# Mutating a minibinder against a helix-turn-helix regulator

The target is a helix-turn-helix transcriptional regulator from Hyphomicrobiales.

Target sequence: MVANSPEQHSESAPQRLDLDRLVADAQRASDFLKAISHKPRLIILCLLIEGEKTVVEIERRLRVPQPAVSQQLARLRLMKLVATRRVGKNIYYSLNRPEVRDIVVMLHRAFCKTVDQPDATDDPIGTS

Starting binder: PISYSDLTEVERALLGVITDGEEDVLDFYERVIGGSPEELRRRLISLLERVRQNPKYFREEIAAAEKAIRELQ

Predicted complex (target, then binder):
Amino acid sequence: MVANSPEQHSESAPQRLDLDRLVADAQRASDFLKAISHKPRLIILCLLIEGEKTVVEIERRLRVPQPAVSQQLARLRLMKLVATRRVGKNIYYSLNRPEVRDIVVMLHRAFCKTVDQPDATDDPIGTS
Amino acid sequence: PISYSDLTEVERALLGVITDGEEDVLDFYERVIGGSPEELRRRLISLLERVRQNPKYFREEIAAAEKAIRELQ
């Protein structure tokens, strides 16, 4: 018989708000939001919703030079928003935390139109 | 010649921060790497020396590193 509710009385421990903890939590949340608010990083995170990718795969999808992608992936990993998995000589990047995925998916759904056309810049016909 | 593939992860991140101007490089370094201003300055000087080995490839990065080093004095 384990149907008891967890203890939900933070008031019985009368720390309504530990101010130091609140400030630290707000700082972490702020850092997270700053990390994803940069357009190139957000686009990379959106691509990673599809699944893990190498730098080359991201570079090709974005049509952005490798240095620019490499810079942003390094920052994302150091900020712990993406994780890496080594398979032989390849390094695969993936989303590190579910809250990153949830926010990126919500933003993508809220602000991006349905893609009716493939990226025409990859289509040789489109570049004639 | 040296390219982005030869740089460490921290070096790649630093080059990104100083070139895109999105955030203060000292704030980034202290917050994300956990290092000191003196360490950052030394790393940027060393990084500048490395990227100067391929100046056509790293033109933007060289200019940004020179500026960042000046601003840290």

Every structure and binding outcome here is computed, not measured.

## Alanine in place of Arg12, serine in place of Gly16

In the binder's first helix, Arg12 hydrogen-bonds to target Ser70, and the Gly16 backbone to target Arg75. With both mutations installed, the design is predicted to be a far inferior binder. No reliable complex emerges to explain why, and the starting design remains the parent.

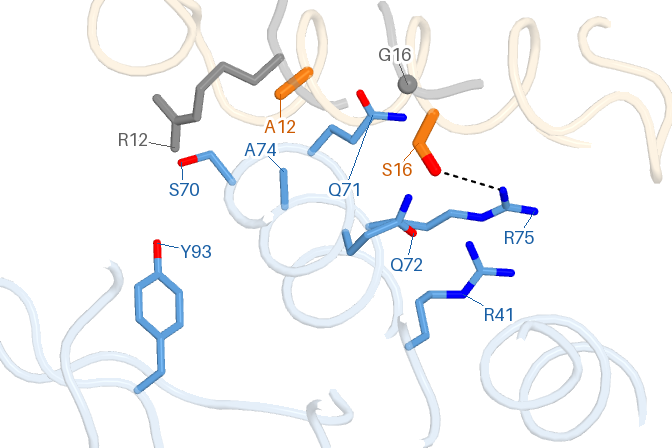
Alanine in place of Arg12 and serine in place of Gly16 (old side chains gray, new orange), with target Ser70 and Arg75 (blue). Each close-up shows one of several predicted models, with close polar atoms joined by dashes; some don't hold up in repeat predictions, and the text doesn't count them.

## Tyrosine in place of Arg12, glutamine in place of Gly16, threonine in place of Glu22

Binder Arg12 and Gly16 bond to target Ser70 and Arg75, while loop residue Glu22 touches target His38 and forms salt bridges with target Arg41 and Arg75. Predicted association deteriorates sharply. The binding geometry is uncertain, but losing an acid beside two arginines may contribute.

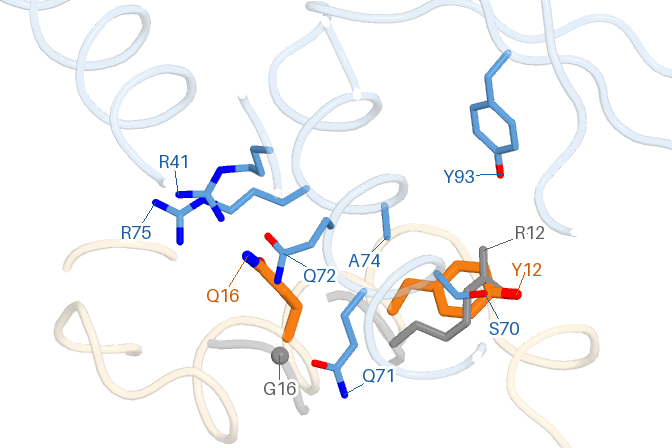
Tyrosine and glutamine at binder positions 12 and 16, with target Ser70, Gln71 and Arg75.

## Asparagine in place of Tyr4, methionine in place of Glu22, asparagine in place of Glu61

Binder loop residue Tyr4 contacts target Pro67 and Gln71, Glu22 pairs with both arginines, and Glu61 in helix 4 grazes target Gln71. The computed consequence for complex formation is a large loss. Without a dependable structure, the missing charge at 22 is only a suspect.

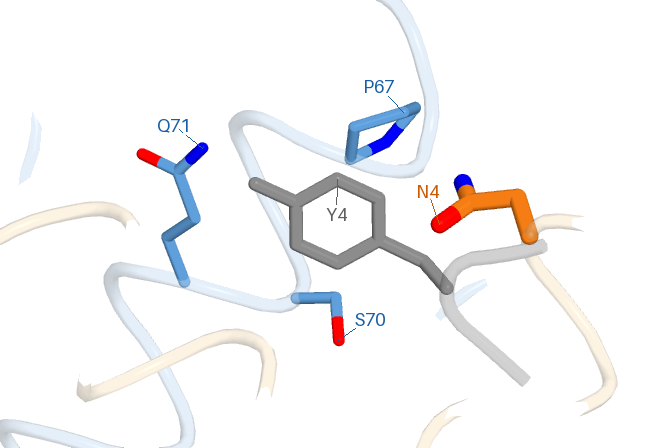
Asparagine in place of Tyr4, overlaid on the parent's pose, with target Pro67 and Gln71.

## Methionine in place of Ala13, tryptophan in place of Tyr57

Ala13, in binder helix 1, lies against target Ala74 and Arg75; loop residue Tyr57 brushes target Pro67. For modelled binding, the pair is highly detrimental. The binder finds no convincing placement, perhaps because the larger side chains lack room.

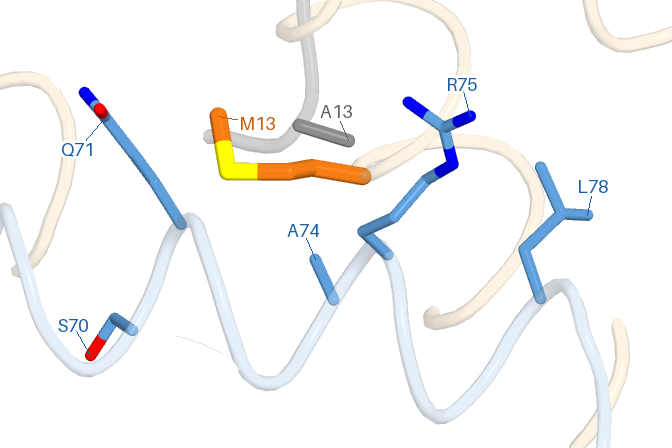
Methionine in place of Ala13, with target Ala74, Arg75 and Leu78.

## Serine in place of Thr8, serine in place of Gly16, aspartate in place of Glu22

Binder loop residue Thr8 makes no lasting contact, Gly16 offers only its backbone, and Glu22 bridges target Arg41 and Arg75. This variant is predicted to bind more tightly and becomes the parent.

Ser16 rests against target Gln71 and Arg75 and hydrogen-bonds to target Gln72 and Arg75. Asp22 keeps both salt bridges, and binder Asp20 gains one to target Arg41. The richer polar network plausibly helps, though no mutation is isolated.

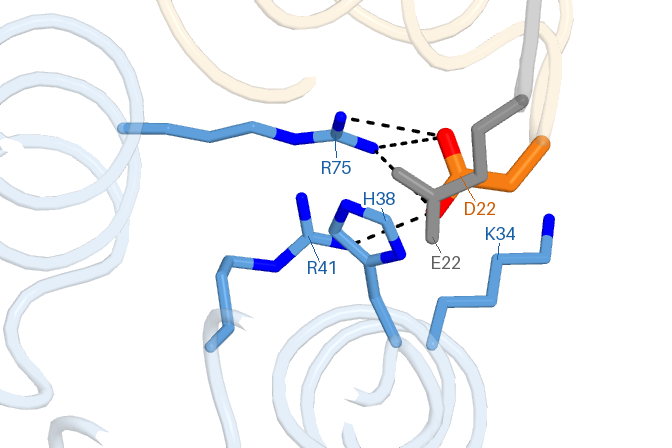
Aspartate in place of Glu22, with target His38, Arg41 and Arg75.

## Alanine in place of Arg12, valine in place of Ile18, arginine in place of Glu60

Binder Arg12 contacts target Ser70 and Ala74; Ile18 (helix 1) and Glu60 (helix 4) have no regular target partner. The variant gives a predicted affinity loss. Ala12 only skims target Gln71 and Ala74, and binder Val32 loses target Met79, so thinner packing may be responsible.

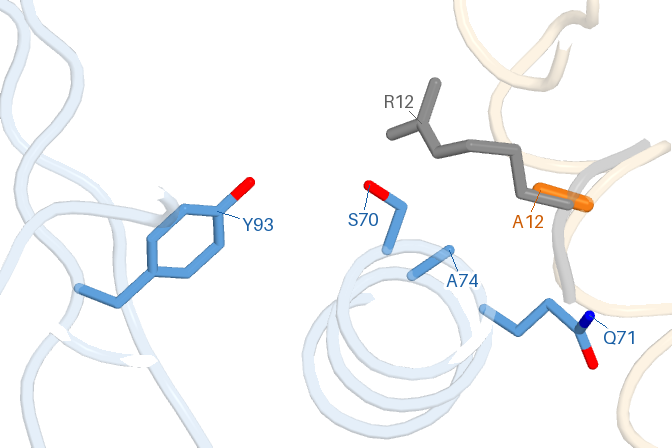
Alanine in place of Arg12, with target Ser70, Gln71 and Ala74.

## Valine in place of Glu9, isoleucine in place of Arg12, tryptophan in place of Tyr57

Glu9, in binder helix 1, forms a salt bridge with target Arg77 and touches target Ala74 and Leu78. Arg12 bonds to target Ser70, and Tyr57 meets target Pro67. With these mutations installed, we expect a far inferior binder. Its position is unresolved, but valine cannot supply the salt bridge, which may matter.

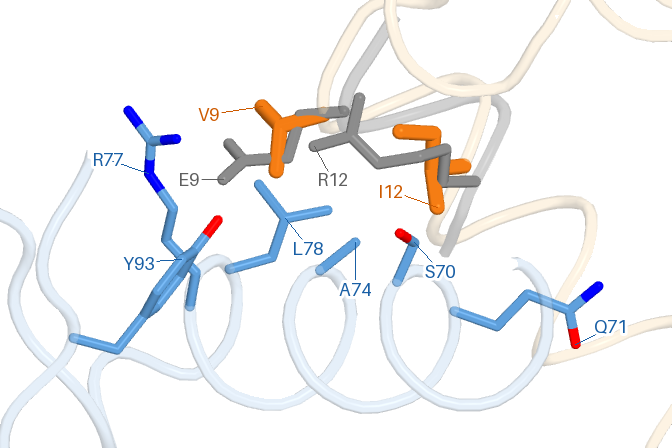
Valine and isoleucine at binder positions 9 and 12, with target Ser70, Ala74 and Arg77.

## Histidine in place of both Arg12 and Ser16

These binder residues, a helical turn apart, hydrogen-bond to target Ser70, Gln72 and Arg75. Modelled association deteriorates greatly. No trustworthy complex results; two rings may crowd this stretch.

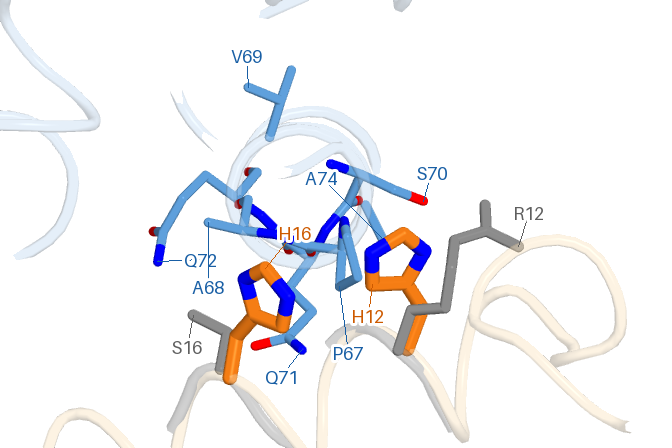
Histidines at binder positions 12 and 16, overlaid on the parent's pose, with target Ser70, Gln71 and Gln72.

## Arginine in place of Asp20, aspartate in place of Glu23, methionine in place of Arg31

All three binder residues form salt bridges: Asp20 (helix 1) with target Arg41 and Arg75, Glu23 (loop) with target Arg75, and Arg31 (helix 2) with target Asp31. The predicted consequence is a large loss of binding. New contacts cannot be assigned, but an arginine facing two arginines would probably be repelled.

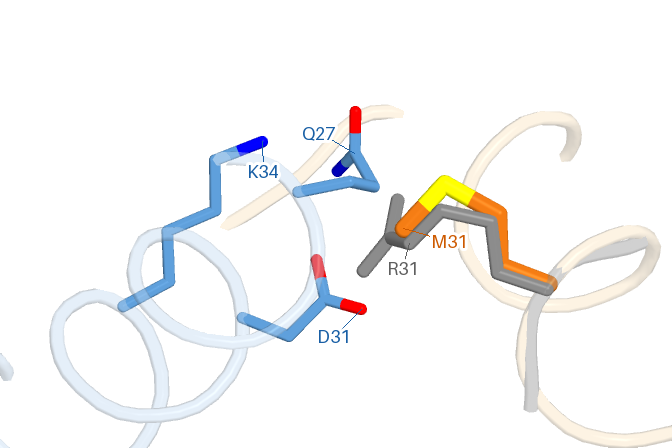
Methionine in place of Arg31, overlaid on the parent's pose, with target Gln27, Asp31 and Lys34.

## Glutamate in place of both Arg12 and Asp20, serine in place of Glu23

Binder Arg12 bonds to target Ser70, while Asp20 and Glu23 share target Arg75. For computed binding, the combination is strongly detrimental.

Glu12 keeps the hydrogen bond and Glu20 both salt bridges, but Ser23 offers only a hydrogen bond. Position 20 stops bonding to target His38 and Gln72, and binder Ser16 also loses Gln72. Both charge and side-chain length seem to matter in this network.

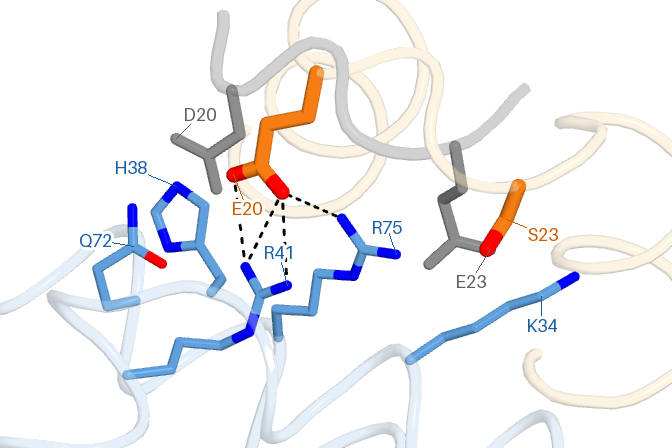
Glutamate and serine at binder positions 20 and 23, with target His38, Arg41, Gln72 and Arg75.

## Glutamine in place of Tyr4, alanine in place of Arg12, methionine in place of Leu15

Binder Tyr4 now contacts target Gln66, Pro67 and Ser70. Arg12 also holds Ser70, and Leu15 in helix 1 grazes target Gln71. The prediction is tighter binding, and this variant becomes the parent.

All three new side chains meet target Gln71, with Gln4 adding a hydrogen bond. Ala12 also appears in two poorer variants, so its value may depend on its neighbors.

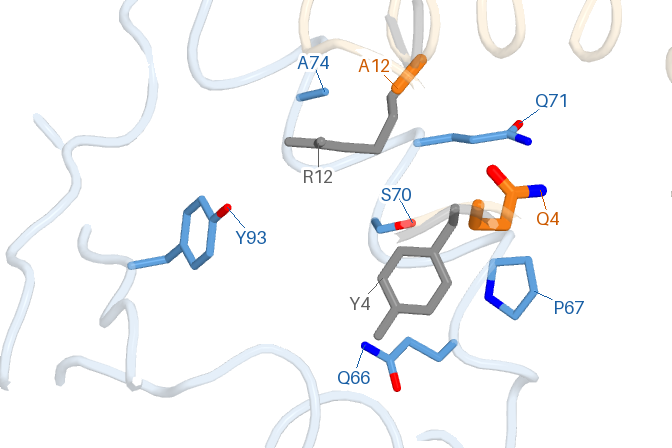
Glutamine and alanine at binder positions 4 and 12, with target Pro67, Ser70 and Gln71.

## Glutamate in place of Val10, isoleucine in place of Leu47, methionine in place of Tyr57

Binder Val10 (helix 1) brushes target Leu78, Leu47 (helix 3) has no lasting target contact, and Tyr57 leans on target Pro67. Predicted affinity is roughly at parity, so the parent stays. Glu10 remains marginal and Met57 lets go of the target, suggesting that these positions contribute little, although contacts gained elsewhere could offset a loss.

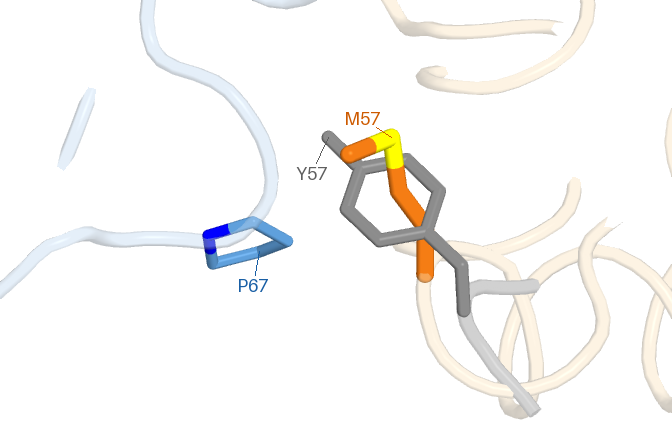
Methionine in place of Tyr57, with target Pro67.

## Lysine in place of Arg31, methionine in place of Tyr57

Binder Arg31 touches target Gln27 and pairs with target Asp31, but lies near the like charge of target Lys34. Tyr57 still meets target Pro67. With both mutations installed, the design is predicted to be a superior binder, and it becomes the parent.

Lys31 scarcely reaches the target and Met57 has no stable partner, so new contacts do not explain the gain. Relief of charge repulsion is one possibility.

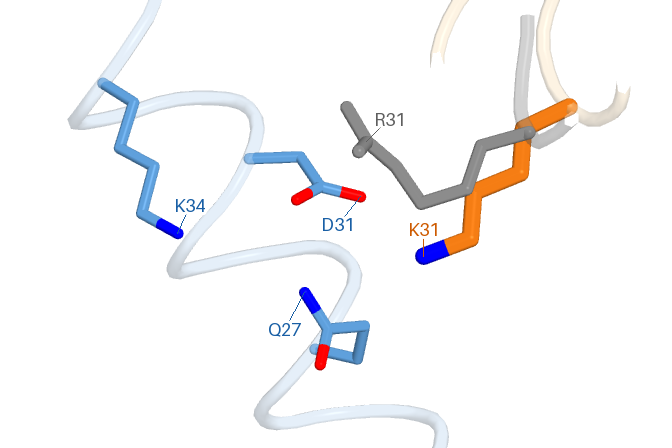
Lysine in place of Arg31, with target Gln27, Asp31 and Lys34.

## Isoleucine in place of Gln4, phenylalanine in place of Ile33

Binder Gln4 hydrogen-bonds to target Gln71, and Ile33 in helix 2 sits against target Leu78. Predicted association deteriorates severely. Phe33 keeps that contact, but Ile4 shifts to target Ala68, and binder Glu61 also loses a bond to Gln71. Depriving this amide of partners is a plausible cost.

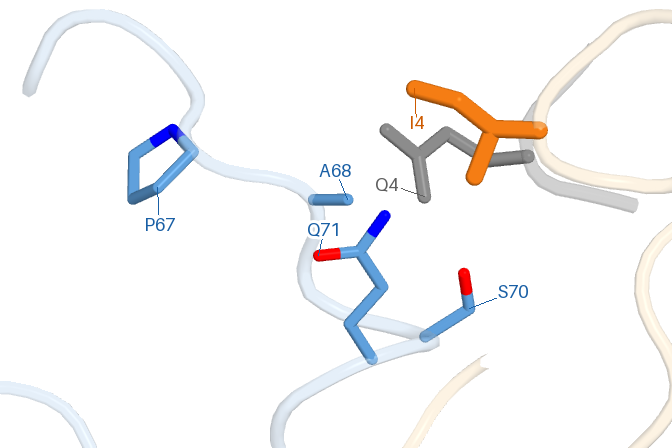
Isoleucine in place of Gln4, with target Ala68 and Gln71.

## Lysine in place of Glu9, valine in place of Met15

Binder Glu9 pairs with target Arg77, and Met15 lies along target Gln71. The modelled consequence for complex formation is a large loss. No credible arrangement is found; reversing the charge beside Arg77 probably contributes.

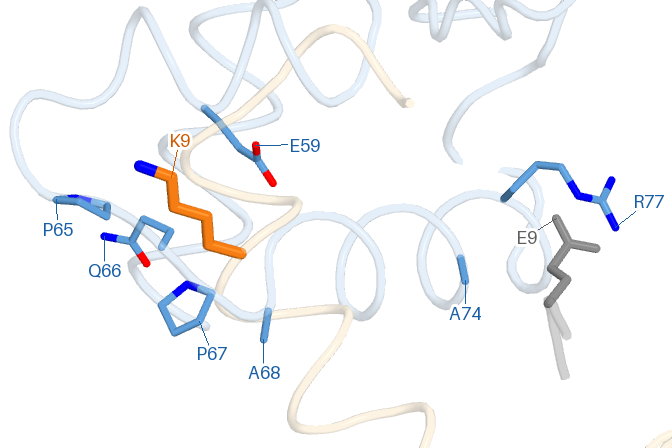
Lysine in place of Glu9, overlaid on the parent's pose, with target Ala74 and Arg77.

## Glutamate in place of Asp20, glycine in place of Asp22, tyrosine in place of Phe28

Both binder aspartates bridge target Arg41 and Arg75, while Phe28 in helix 2 covers target Arg75 and Met79. For predicted binding, this set is very detrimental.

Glu20 retains its contacts, but Gly22 loses both salt bridges, Tyr28 misses target Met79, and binder Ser16 no longer bonds to target Gln72. The missing acid fits the other losses at position 22, though it is never tested alone.

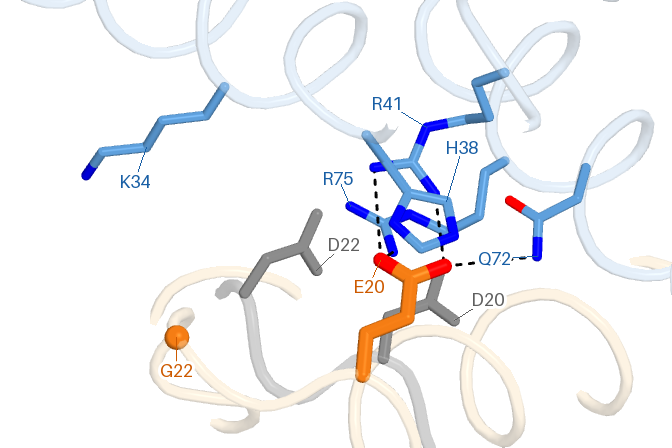
Glutamate and glycine at binder positions 20 and 22, with target His38, Arg41 and Arg75.

## Tyrosine in place of Ala12, glutamine in place of Met15, glycine in place of Glu23

Binder Ala12 and Met15 touch target Gln71, and Glu23 pairs with target Arg75. This variant is expected to bind far less tightly than the parent.

Tyr12 and Gln15 still reach Gln71, the latter with a hydrogen bond, but Gly23 loses the salt bridge. Binder Gln4, Ala13 and Ser16 also shed contacts, suggesting a wider disturbance.

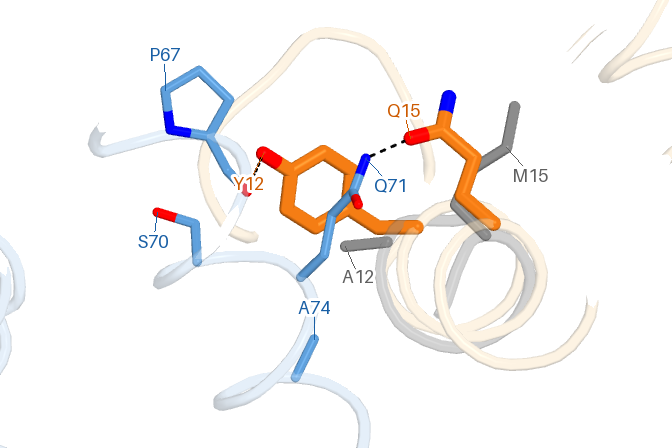
Tyrosine and glutamine at binder positions 12 and 15, with target Ser70, Gln71 and Ala74.

## The resulting design

Best design overall: PISQSDLSEVEAALMSVITDGDEDVLDFYEKVIGGSPEELRRRLISLLERVRQNPKMFREEIAAAEKAIRELQ

It carries forward Gln4, Ser8, Ala12, Met15, Ser16, Asp22, Lys31 and Met57. It is predicted to bind far better than the starting design, with a confidently modelled interface.

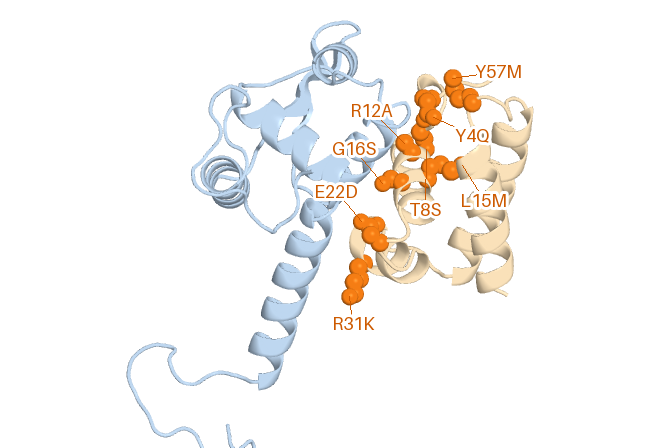
The whole final complex, with the target pale blue, the binder pale orange and mutated side chains as orange spheres.

## What this target wants

The predictions favor an acidic cluster around target Arg41 and Arg75: aspartates at binder positions 20 and 22, and glutamate at 23. Binder Glu9 serves target Arg77 in the same way. They also favor small residues at binder positions 13 and 16, with Ser16 bonding to target Gln72 and Arg75.

Target Gln71 takes hydrogen bonds from binder Gln4 and Glu61, and packing from Ala12 and Met15. Nonpolar binder residues complete the interface: Val17 and Phe28 against target Arg75, and Phe28, Val32 and Ile33 over the patch formed by target Leu78 and Met79.

Because the mutations come in groups, single-position rules remain inferences. With that caution, the predictions argue against removing or reversing the interface acids, lengthening Asp20, adding bulk at 13 or 16, or making position 4 purely nonpolar. Contacts from binder positions 31 and 57 appear dispensable.